The target is a DUF3299 domain-containing protein from a Saprospiraceae bacterium.

Target sequence: MIFNLSVVIGINAQSKDMWTTLGLVTFRTSYNPEYMMETKIPKISGAVEKIDGTIIEVEGYIIPLTGQISQSHFMLSKFPQSTCFFCGKAGPETAMQVFMKNNQKVKITERKVKVKGTLLVNPKDASSLLYTLENAEIFEL

Starting binder sequence: SHPSPKEKRKHFLMMLKRKAPELRDEAEELEEFLEENDDDPDEVNDERVMNFLRENAPDYAAKFILLMAQ

Modelled complex:
């Protein structure tokens, strides 16, 4: 007996395009003495604050942080690497670092992946990425 | 008022040479190469810096991504 199949599907719909919520940020410019230039400091929305510390699912593209073919710590990007990721269309709200559960190694791929993990939001620390997924699991699309 | 990708790469490598002086010669070689190829697209030059960091200073790779994503 299918008990309310539409409700089950509706519950899972909260994980659709998480980048829409993660994109609800604004920026201010501030001088950064480490780089000796102006950098942007993100200001997150209430919508982002509400999901801080929760388990989320995000679809994106792996950016490797080492030359190894498999990694347990990498970046996940809203945009493919072959797109001009850095040329002003991408901000800190379009990328996150990922720490795999139990340091599980993931083979680097250019294909889109889905990652599930605990979101940490770090708007105040200029030396950290705005978004981190911890205890992550990866899924094929 | 926004720094260009070229300015971001330049200032990142200046910071790297201060924080990791053991890489100064290699970073200067990269800087020279980037200058010789100044006409190449930013995504190509950004990837050159990323490949350098993956091979020589992986602890700085995420930091470069953070700077370039501003």
């Amino acid at each position: 007996m299918i008990f309310n199949l539409s409700v089950v599907i509706g519950i899972n719909a909260q994980s659709k395009d998480m980048w829409t919520t993660l994109g609800l940020v604004t920026f201010r410019t501030s001088y950064n003495p480490e780089y000796m230039m102006e950098t942007k400091i993100p200001k997150i929305s209430g919508a982002v604050e509400k999901i801080d510390g929760t388990i989320i699912e995000v679809e994106g593209y792996i950016i490797p942080l080492t030359g190894q073919i498999s990694q347990s710590h990498f970046m996940l990007s809203k945009f493919p690497q072959s797109t001009c990721f850095f040329c002003g269309k991408a901000g800190p709200e379009t990328a996150m670092q990922v720490f795999m559960k139990n340091n599980q190694k993931v083979k680097i791929t250019e294909r889109k992946v889905k990652v599930k993990g605990t979101l940490l939001v770090n708007p105040k620390d200029a030396s950290s990425l705005l978004y981190t997924l911890e205890n992550a699991e990866i899924f094929e699309l | 008022s926004h720094p260009s990708p070229k300015e971001k790469r330049k200032h990142f490598l200046m910071m790297l040479k201060r924080k990791a002086p053991e890489l100064r010669d290699e970073a200067e070689e990269l800087e020279e190469f980037l200058e010789e190829n100044d006409d190449d697209p930013d995504e190509v030059n950004d990837e050159r810096v990323m490949n350098f960091l993956r091979e020589n200073a992986p602890d700085y790779a995420a930091k470069f991504i953070l700077l370039m994503a501003q």

All structures and binding effects described here come from computation, and none has been measured.

## Trial 1: Positions 19 and 67

The binder receives K19L and L67F. K19, in helix 1, grazes target E34, while L67, in helix 4, rests against target Y35 and M37. The pair is predicted to impair binding, so the starting design is retained.

L19 has no stable partner. F67 keeps both of leucine's contacts, but binder P3 and H11 lose target M37, and H11 loses its hydrogen bond to the Y35 backbone. The larger ring may crowd its neighbors off this patch.

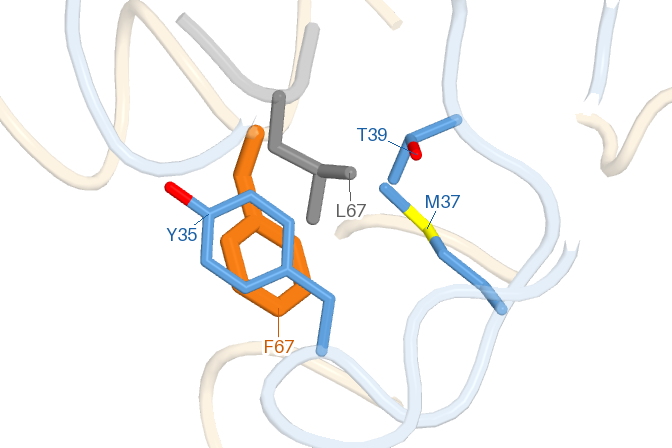
L67F near target Y35, M37 and T39, with the old side chain gray, the new one orange and target residues blue. The close-ups each come from a single predicted structure, whose polar contacts are dashed; the discussion ignores those that don't recur across predictions.

## Trial 2: Positions 62 and 66

A62I and L66R both lie in helix 4, where A62 touches target L65 and L66 touches target S127, S128 and L129. Predicted binding is essentially unchanged, and neither edit is kept.

I62 extends to target Q97, S128 and L129, and R66 hydrogen-bonds to the target backbone at K40 and S128. Binder H11 loses its bond to target M36. Added contacts need not bring a net gain.

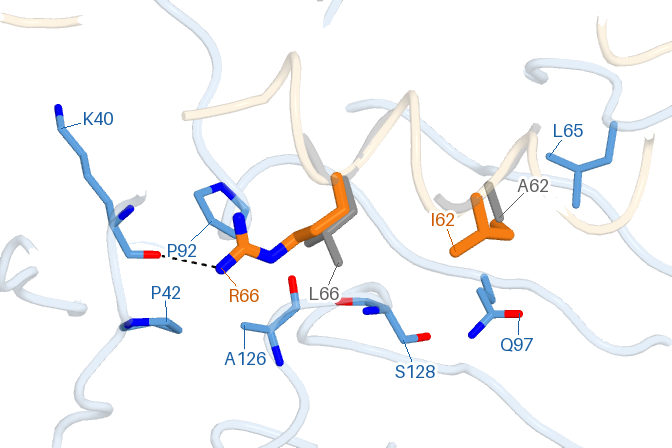
L66R and A62I among target K40, L65, P92, Q97, A126 and S128.

## Trial 3: Positions 2 and 70

H2K and Q70R alter the binder's two ends. Both original residues touch target K40, and Q70 also hydrogen-bonds to its backbone. The variant underperforms in silico and is dropped.

R70 finds backbone hydrogen bonds with target G88 and A90, but K2 places a positive charge beside target K40. Repulsion is a plausible cause, to which the arginine may contribute.

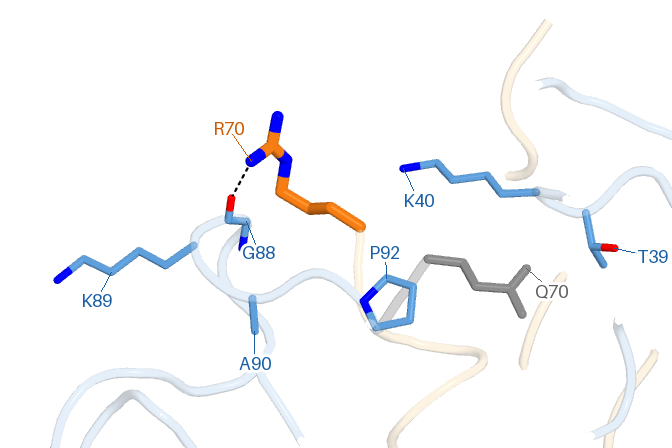
Q70R near target K40, G88 and A90.

## Trial 4: Positions 47 and 67

E47Q changes a helix 3 residue that brushes target Q81, and L67R replaces the leucine against target Y35 and M37. Predicted binding is far weaker, and the edits are rejected.

No reliable binding arrangement emerges, so new contacts cannot be described. Forcing a charge onto a hydrophobic patch is the likely problem, though E47Q may share the blame.

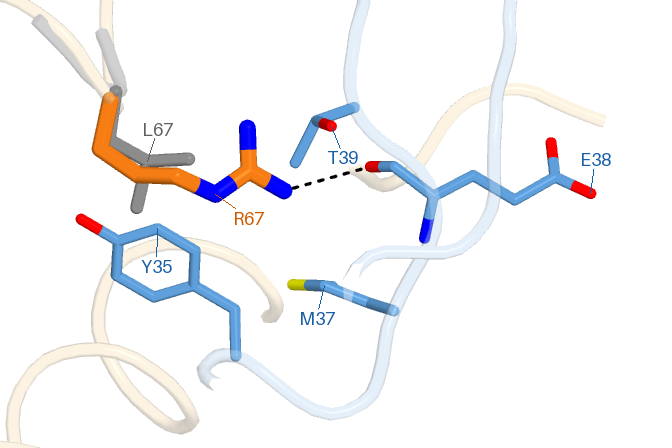
L67R with target Y35, M37, E38 and T39.

## Trial 5: Positions 12 and 70

Here F12N accompanies Q70R. F12, in helix 1, leans on target Y35, and Q70 engages target K40. This combination is expected to reduce affinity sharply and is discarded.

The binder's placement is too uncertain to interpret. Q70R did less harm with a different partner in trial 3, which casts suspicion on exchanging the aromatic F12 for a small polar residue.

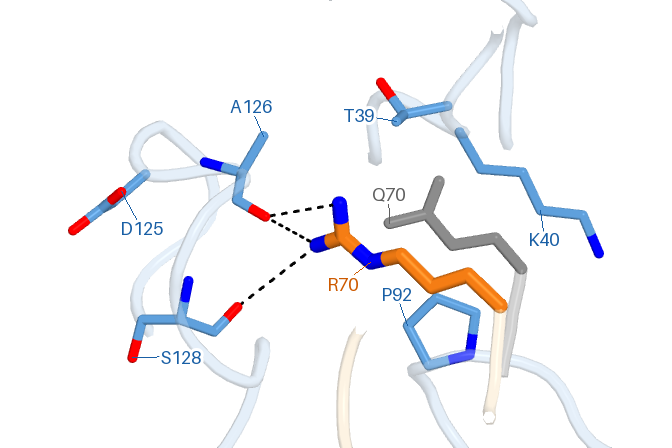
Q70R with target T39, K40, P92 and A126.

## Trial 6: Positions 54 and 55

R54L and E55T are neighbors in helix 3. R54 lies along target P64, L65 and T66 and hydrogen-bonds to the P64 backbone, while E55 only skims target G67. The result is inferior by the score and is set aside.

L54 retains target L65 and T66 but loses P64, and T55 has no lasting contact. Binder Q70 also loses its bond to target K40. A long polar side chain may suit this loop better than leucine.

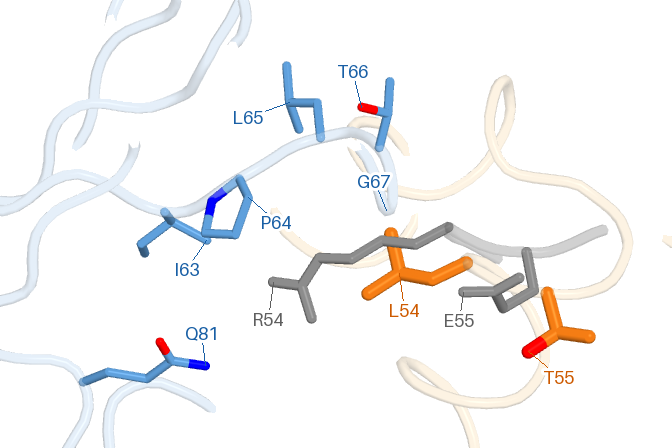
R54L and E55T beside target P64, L65, T66 and G67.

## Trial 7: Positions 54 and 70

R54K revisits the arginine bonded to target P64, and Q70E the glutamine bonded to target K40. Expected affinity holds about level, so the starting design stays.

E70 keeps the bond to the K40 backbone and adds target T39. K54 loses P64 just as leucine did, so that loss alone is unlikely to explain trial 6. Positive charge at position 54 may matter more, unless E70 is compensating.

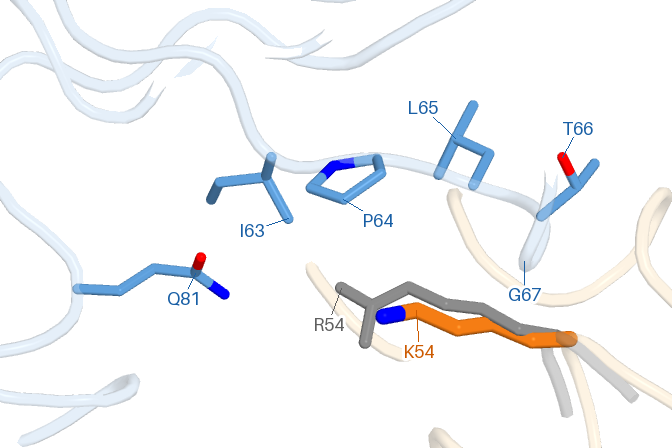
R54K beside target P64, L65 and T66.

## Trial 8: Positions 46 and 66

The edits are D46T and L66N. D46, in helix 3, sits against target F86, and L66 against the target loop from S127 to L129. Together they are predicted to improve binding, and this becomes the best design so far.

T46 still touches F86, while N66 keeps L129 and hydrogen-bonds to the target backbone at A126 and S128. Binder K19 gains a salt bridge with target E34. An uncharged threonine probably suits an aromatic ring better than aspartate does, and an amide can satisfy exposed backbone groups, but the two effects cannot be separated.

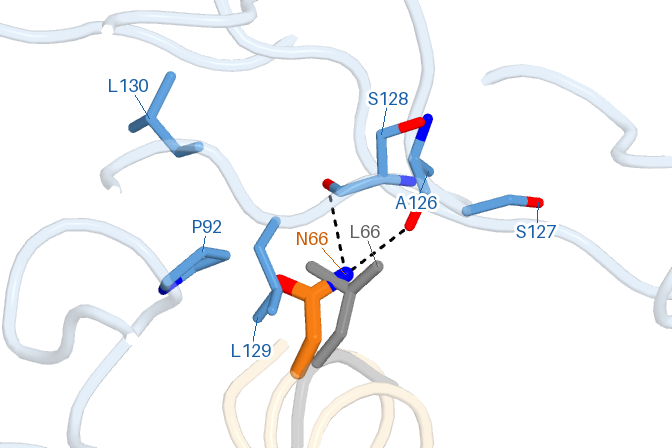
L66N against target A126, S127, S128 and L129.

## Trial 9: Positions 3 and 70

Next come P3R and Q70M. P3 touches target M37 and E38, while Q70 bonds to the target backbone at K40 and A126 and touches P92. In silico, the variant performs much like the best design so far, which is retained.

R3 keeps only M37. M70 lies against target Y35 and T39 and holds K40 through its own backbone. The glutamine's side-chain bonds appear replaceable.

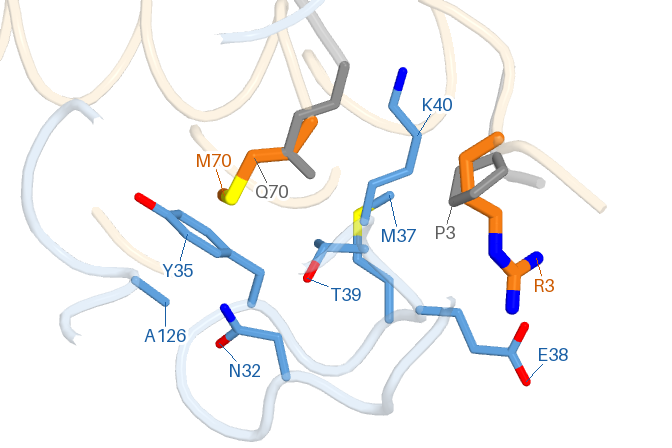
Q70M and P3R near target Y35, M37, E38, T39 and K40.

## Trial 10: Positions 1 and 69

S1G changes a terminal residue with no steady partner. A69S changes a helix 4 residue that touches target G91 and shares a backbone hydrogen bond with it. By the score the designs are comparable, and the edits are not adopted.

G1 remains free, and S69 touches G91 without the bond. A hydroxyl seems to offer little here.

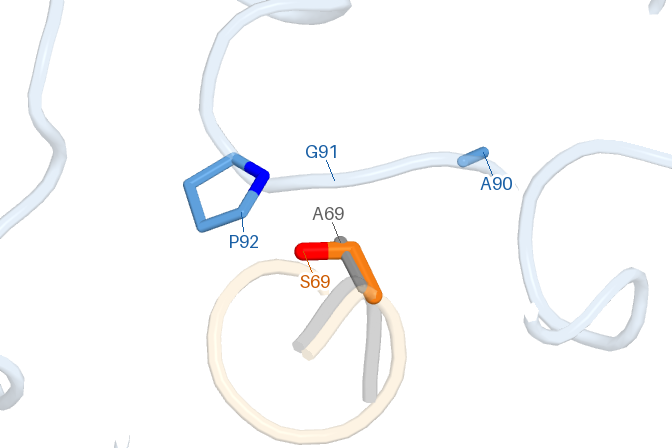
A69S beside target A90, G91 and P92.

## Trial 11: Positions 61 and 69

A61S and A69L replace two helix 4 alanines, which touch target L65 and G91 respectively. The pair is expected to enhance affinity, and both edits join the best design so far.

S61 adds a hydrogen bond to the target L65 backbone. L69 gives up the G91 backbone bond but spreads across target F85, A90, G91 and P92, apparently filling nonpolar space that alanine and serine leave open. Either edit could supply the gain, which comes despite binder F12 losing target Y35.

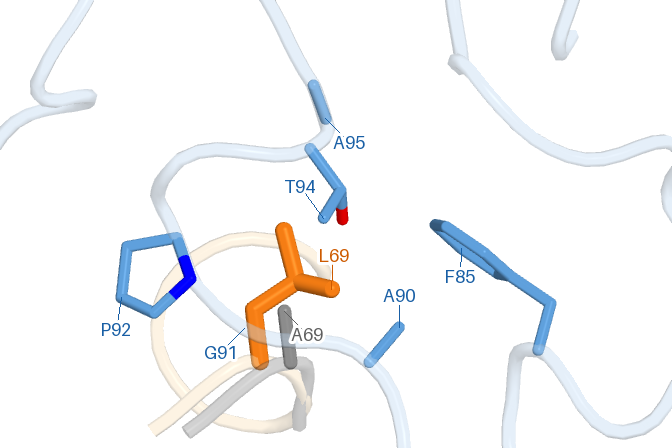
A69L among target F85, A90, G91 and P92.

## Trial 12: Positions 50 and 66

M50I alters a helix 3 contact with target F86, and N66M replaces the asparagine bonded to target A126 and S128. Little change in binding is predicted, and neither edit goes forward.

I50 keeps F86. M66 trades the hydrogen bonds for packing against target M75 and P92, while retaining L129. Position 66 seems able to use either polar or nonpolar contacts.

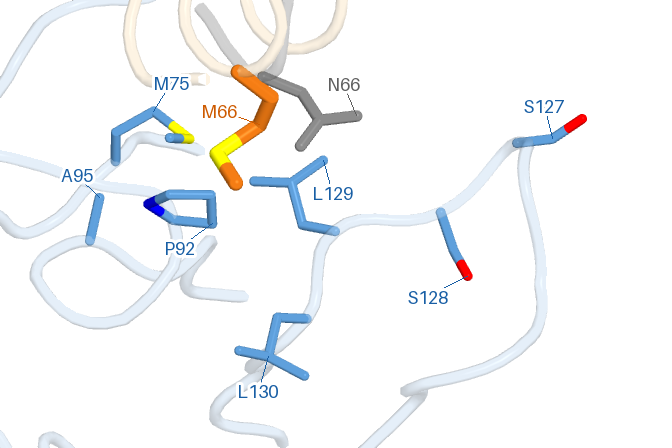
N66M among target M75, P92, S128 and L129.

## Trial 13: Positions 7 and 15

Helix 1 receives E7S and M15R. E7 has only marginal contact with target M37, whereas M15 rests on target E34 and Y35. The variant underperforms badly in silico and is dropped.

The binder shifts on the target. S7 has no stable contact, R15 meets M37, and binder P3 and K8 lose M37. Despite the nearby acidic E34, arginine probably cannot reproduce methionine's fit against Y35, although E7S is not tested alone.

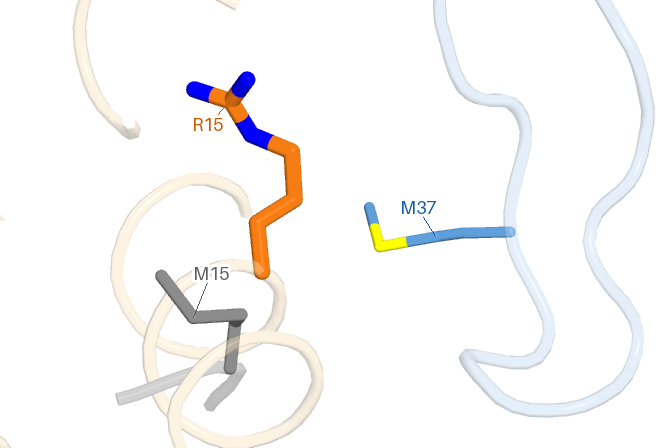
M15R near target M37, with the earlier binder overlaid.

## Trial 14: Positions 11 and 43

This trial combines H11R and E43Q. H11 hydrogen-bonds to the target backbone at Y35 and M36 and touches M36 and M37. E43, in helix 3, just reaches target C84. Predicted binding is stronger, making this the best design so far.

R11 gives up those bonds and lies along target Y35 and M37, while binder F12 regains Y35. Q43 touches target F86 and bonds to the backbone of Q81 and F86. Unlike glutamate, glutamine can donate hydrogen bonds to backbone carbonyls, which may explain its fit, though R11 could also contribute.

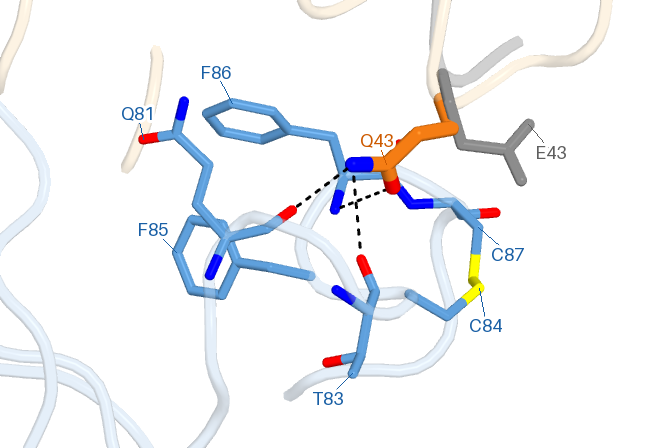
E43Q beside target Q81, C84 and F86.

## Trial 15: Positions 20 and 32

A20E lies in a binder loop and E32R in helix 2, and neither original residue holds a target contact. Expected affinity stays about the same, so the edits are left out.

The new charges also find no partner, presumably because they lie outside the interface.

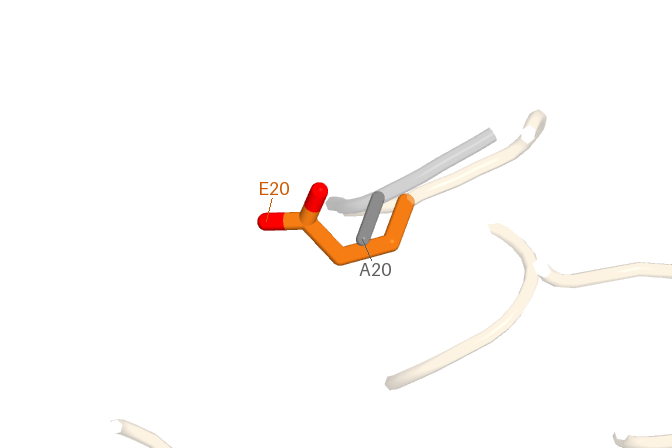
A20E, with no target residue close enough to draw.

## Trial 16: Positions 27 and 56

A27V in helix 2 and N56Y in helix 3 enlarge residues that have no steady hold on the target. The score is similar, and the best design so far stands.

Neither replacement forms a contact, so the extra bulk appears to go unused.

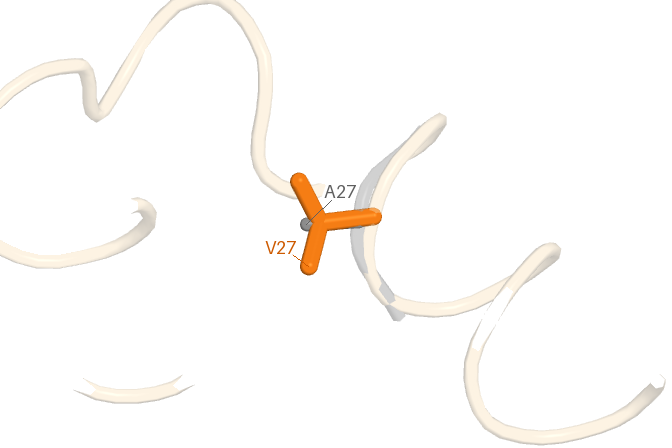
A27V, with no target residue nearby.

## Trial 17: Positions 32 and 55

E32R and E55K reverse the charges of two glutamates, both currently without stable target contacts. No appreciable effect on binding is predicted, and neither edit is kept.

R32 and K55 remain unengaged, suggesting that charge at these sites matters little.

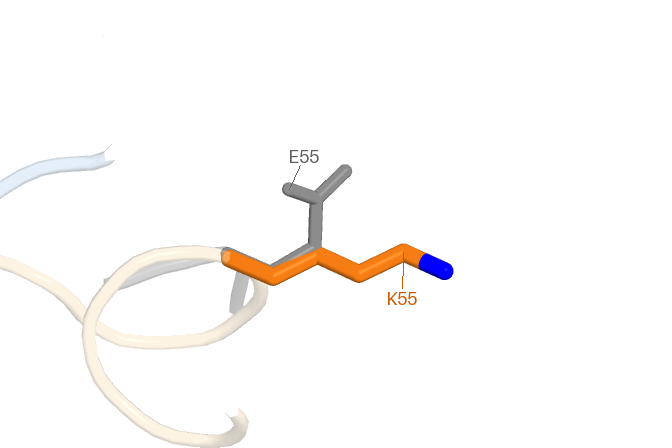
E55K, with no target residue in close range.

## Trial 18: Positions 12 and 47

F12L replaces the ring against target Y35, and E47D shortens a glutamate that now hydrogen-bonds to target Q81. The pair is predicted to impair binding and is rejected.

L12 loses Y35, as does binder R11, and D47 only grazes target Q81 and F86. Both replacements may simply lack the necessary reach.

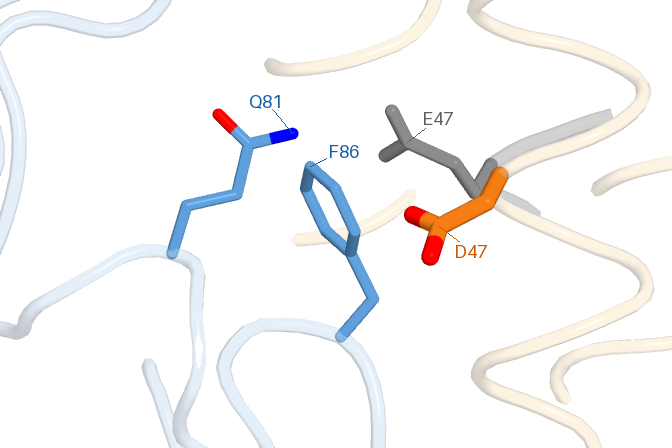
E47D near target Q81 and F86.

## The overall best design

The design from trial 14 is the overall best, carrying H11R, E43Q, D46T, A61S, L66N and A69L. Its predicted binding is far stronger than that of the starting design, and its interface is modelled with confidence.

Final binder sequence: SHPSPKEKRKRFLMMLKRKAPELRDEAEELEEFLEENDDDPDQVNTERVMNFLRENAPDYSAKFINLMLQ

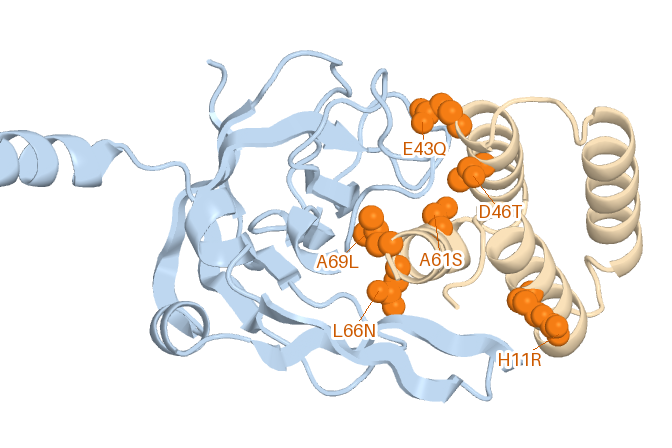
The final complex, with the target pale blue, the binder pale orange and side chains that differ from the start as orange spheres.

## What this target wants

Because edits came in pairs, preferences at individual positions are inferences. At target Y35 and M37, the predictions favor close-fitting hydrophobic side chains at binder F12, M15 and L67, with R11 alongside. Binder R18 and K63 add polar contacts to target E34.

Around target F85 and F86, they favor uncharged binder residues: the amide of Q43, the small T46, and nonpolar M50, I65 and L69. Hydrogen bonds complete the modelled interface, with binder E47 reaching target Q81, S61 reaching the L65 backbone, and N66 reaching the backbone at A126 and S128. Position 66 also tolerates methionine, and position 54 appears to prefer a long, positive side chain.

The predictions argue against arginine at binder position 15 or 67, a larger ring at 67, smaller residues at 12 or 47, leucine at 54, and added positive charge near target K40.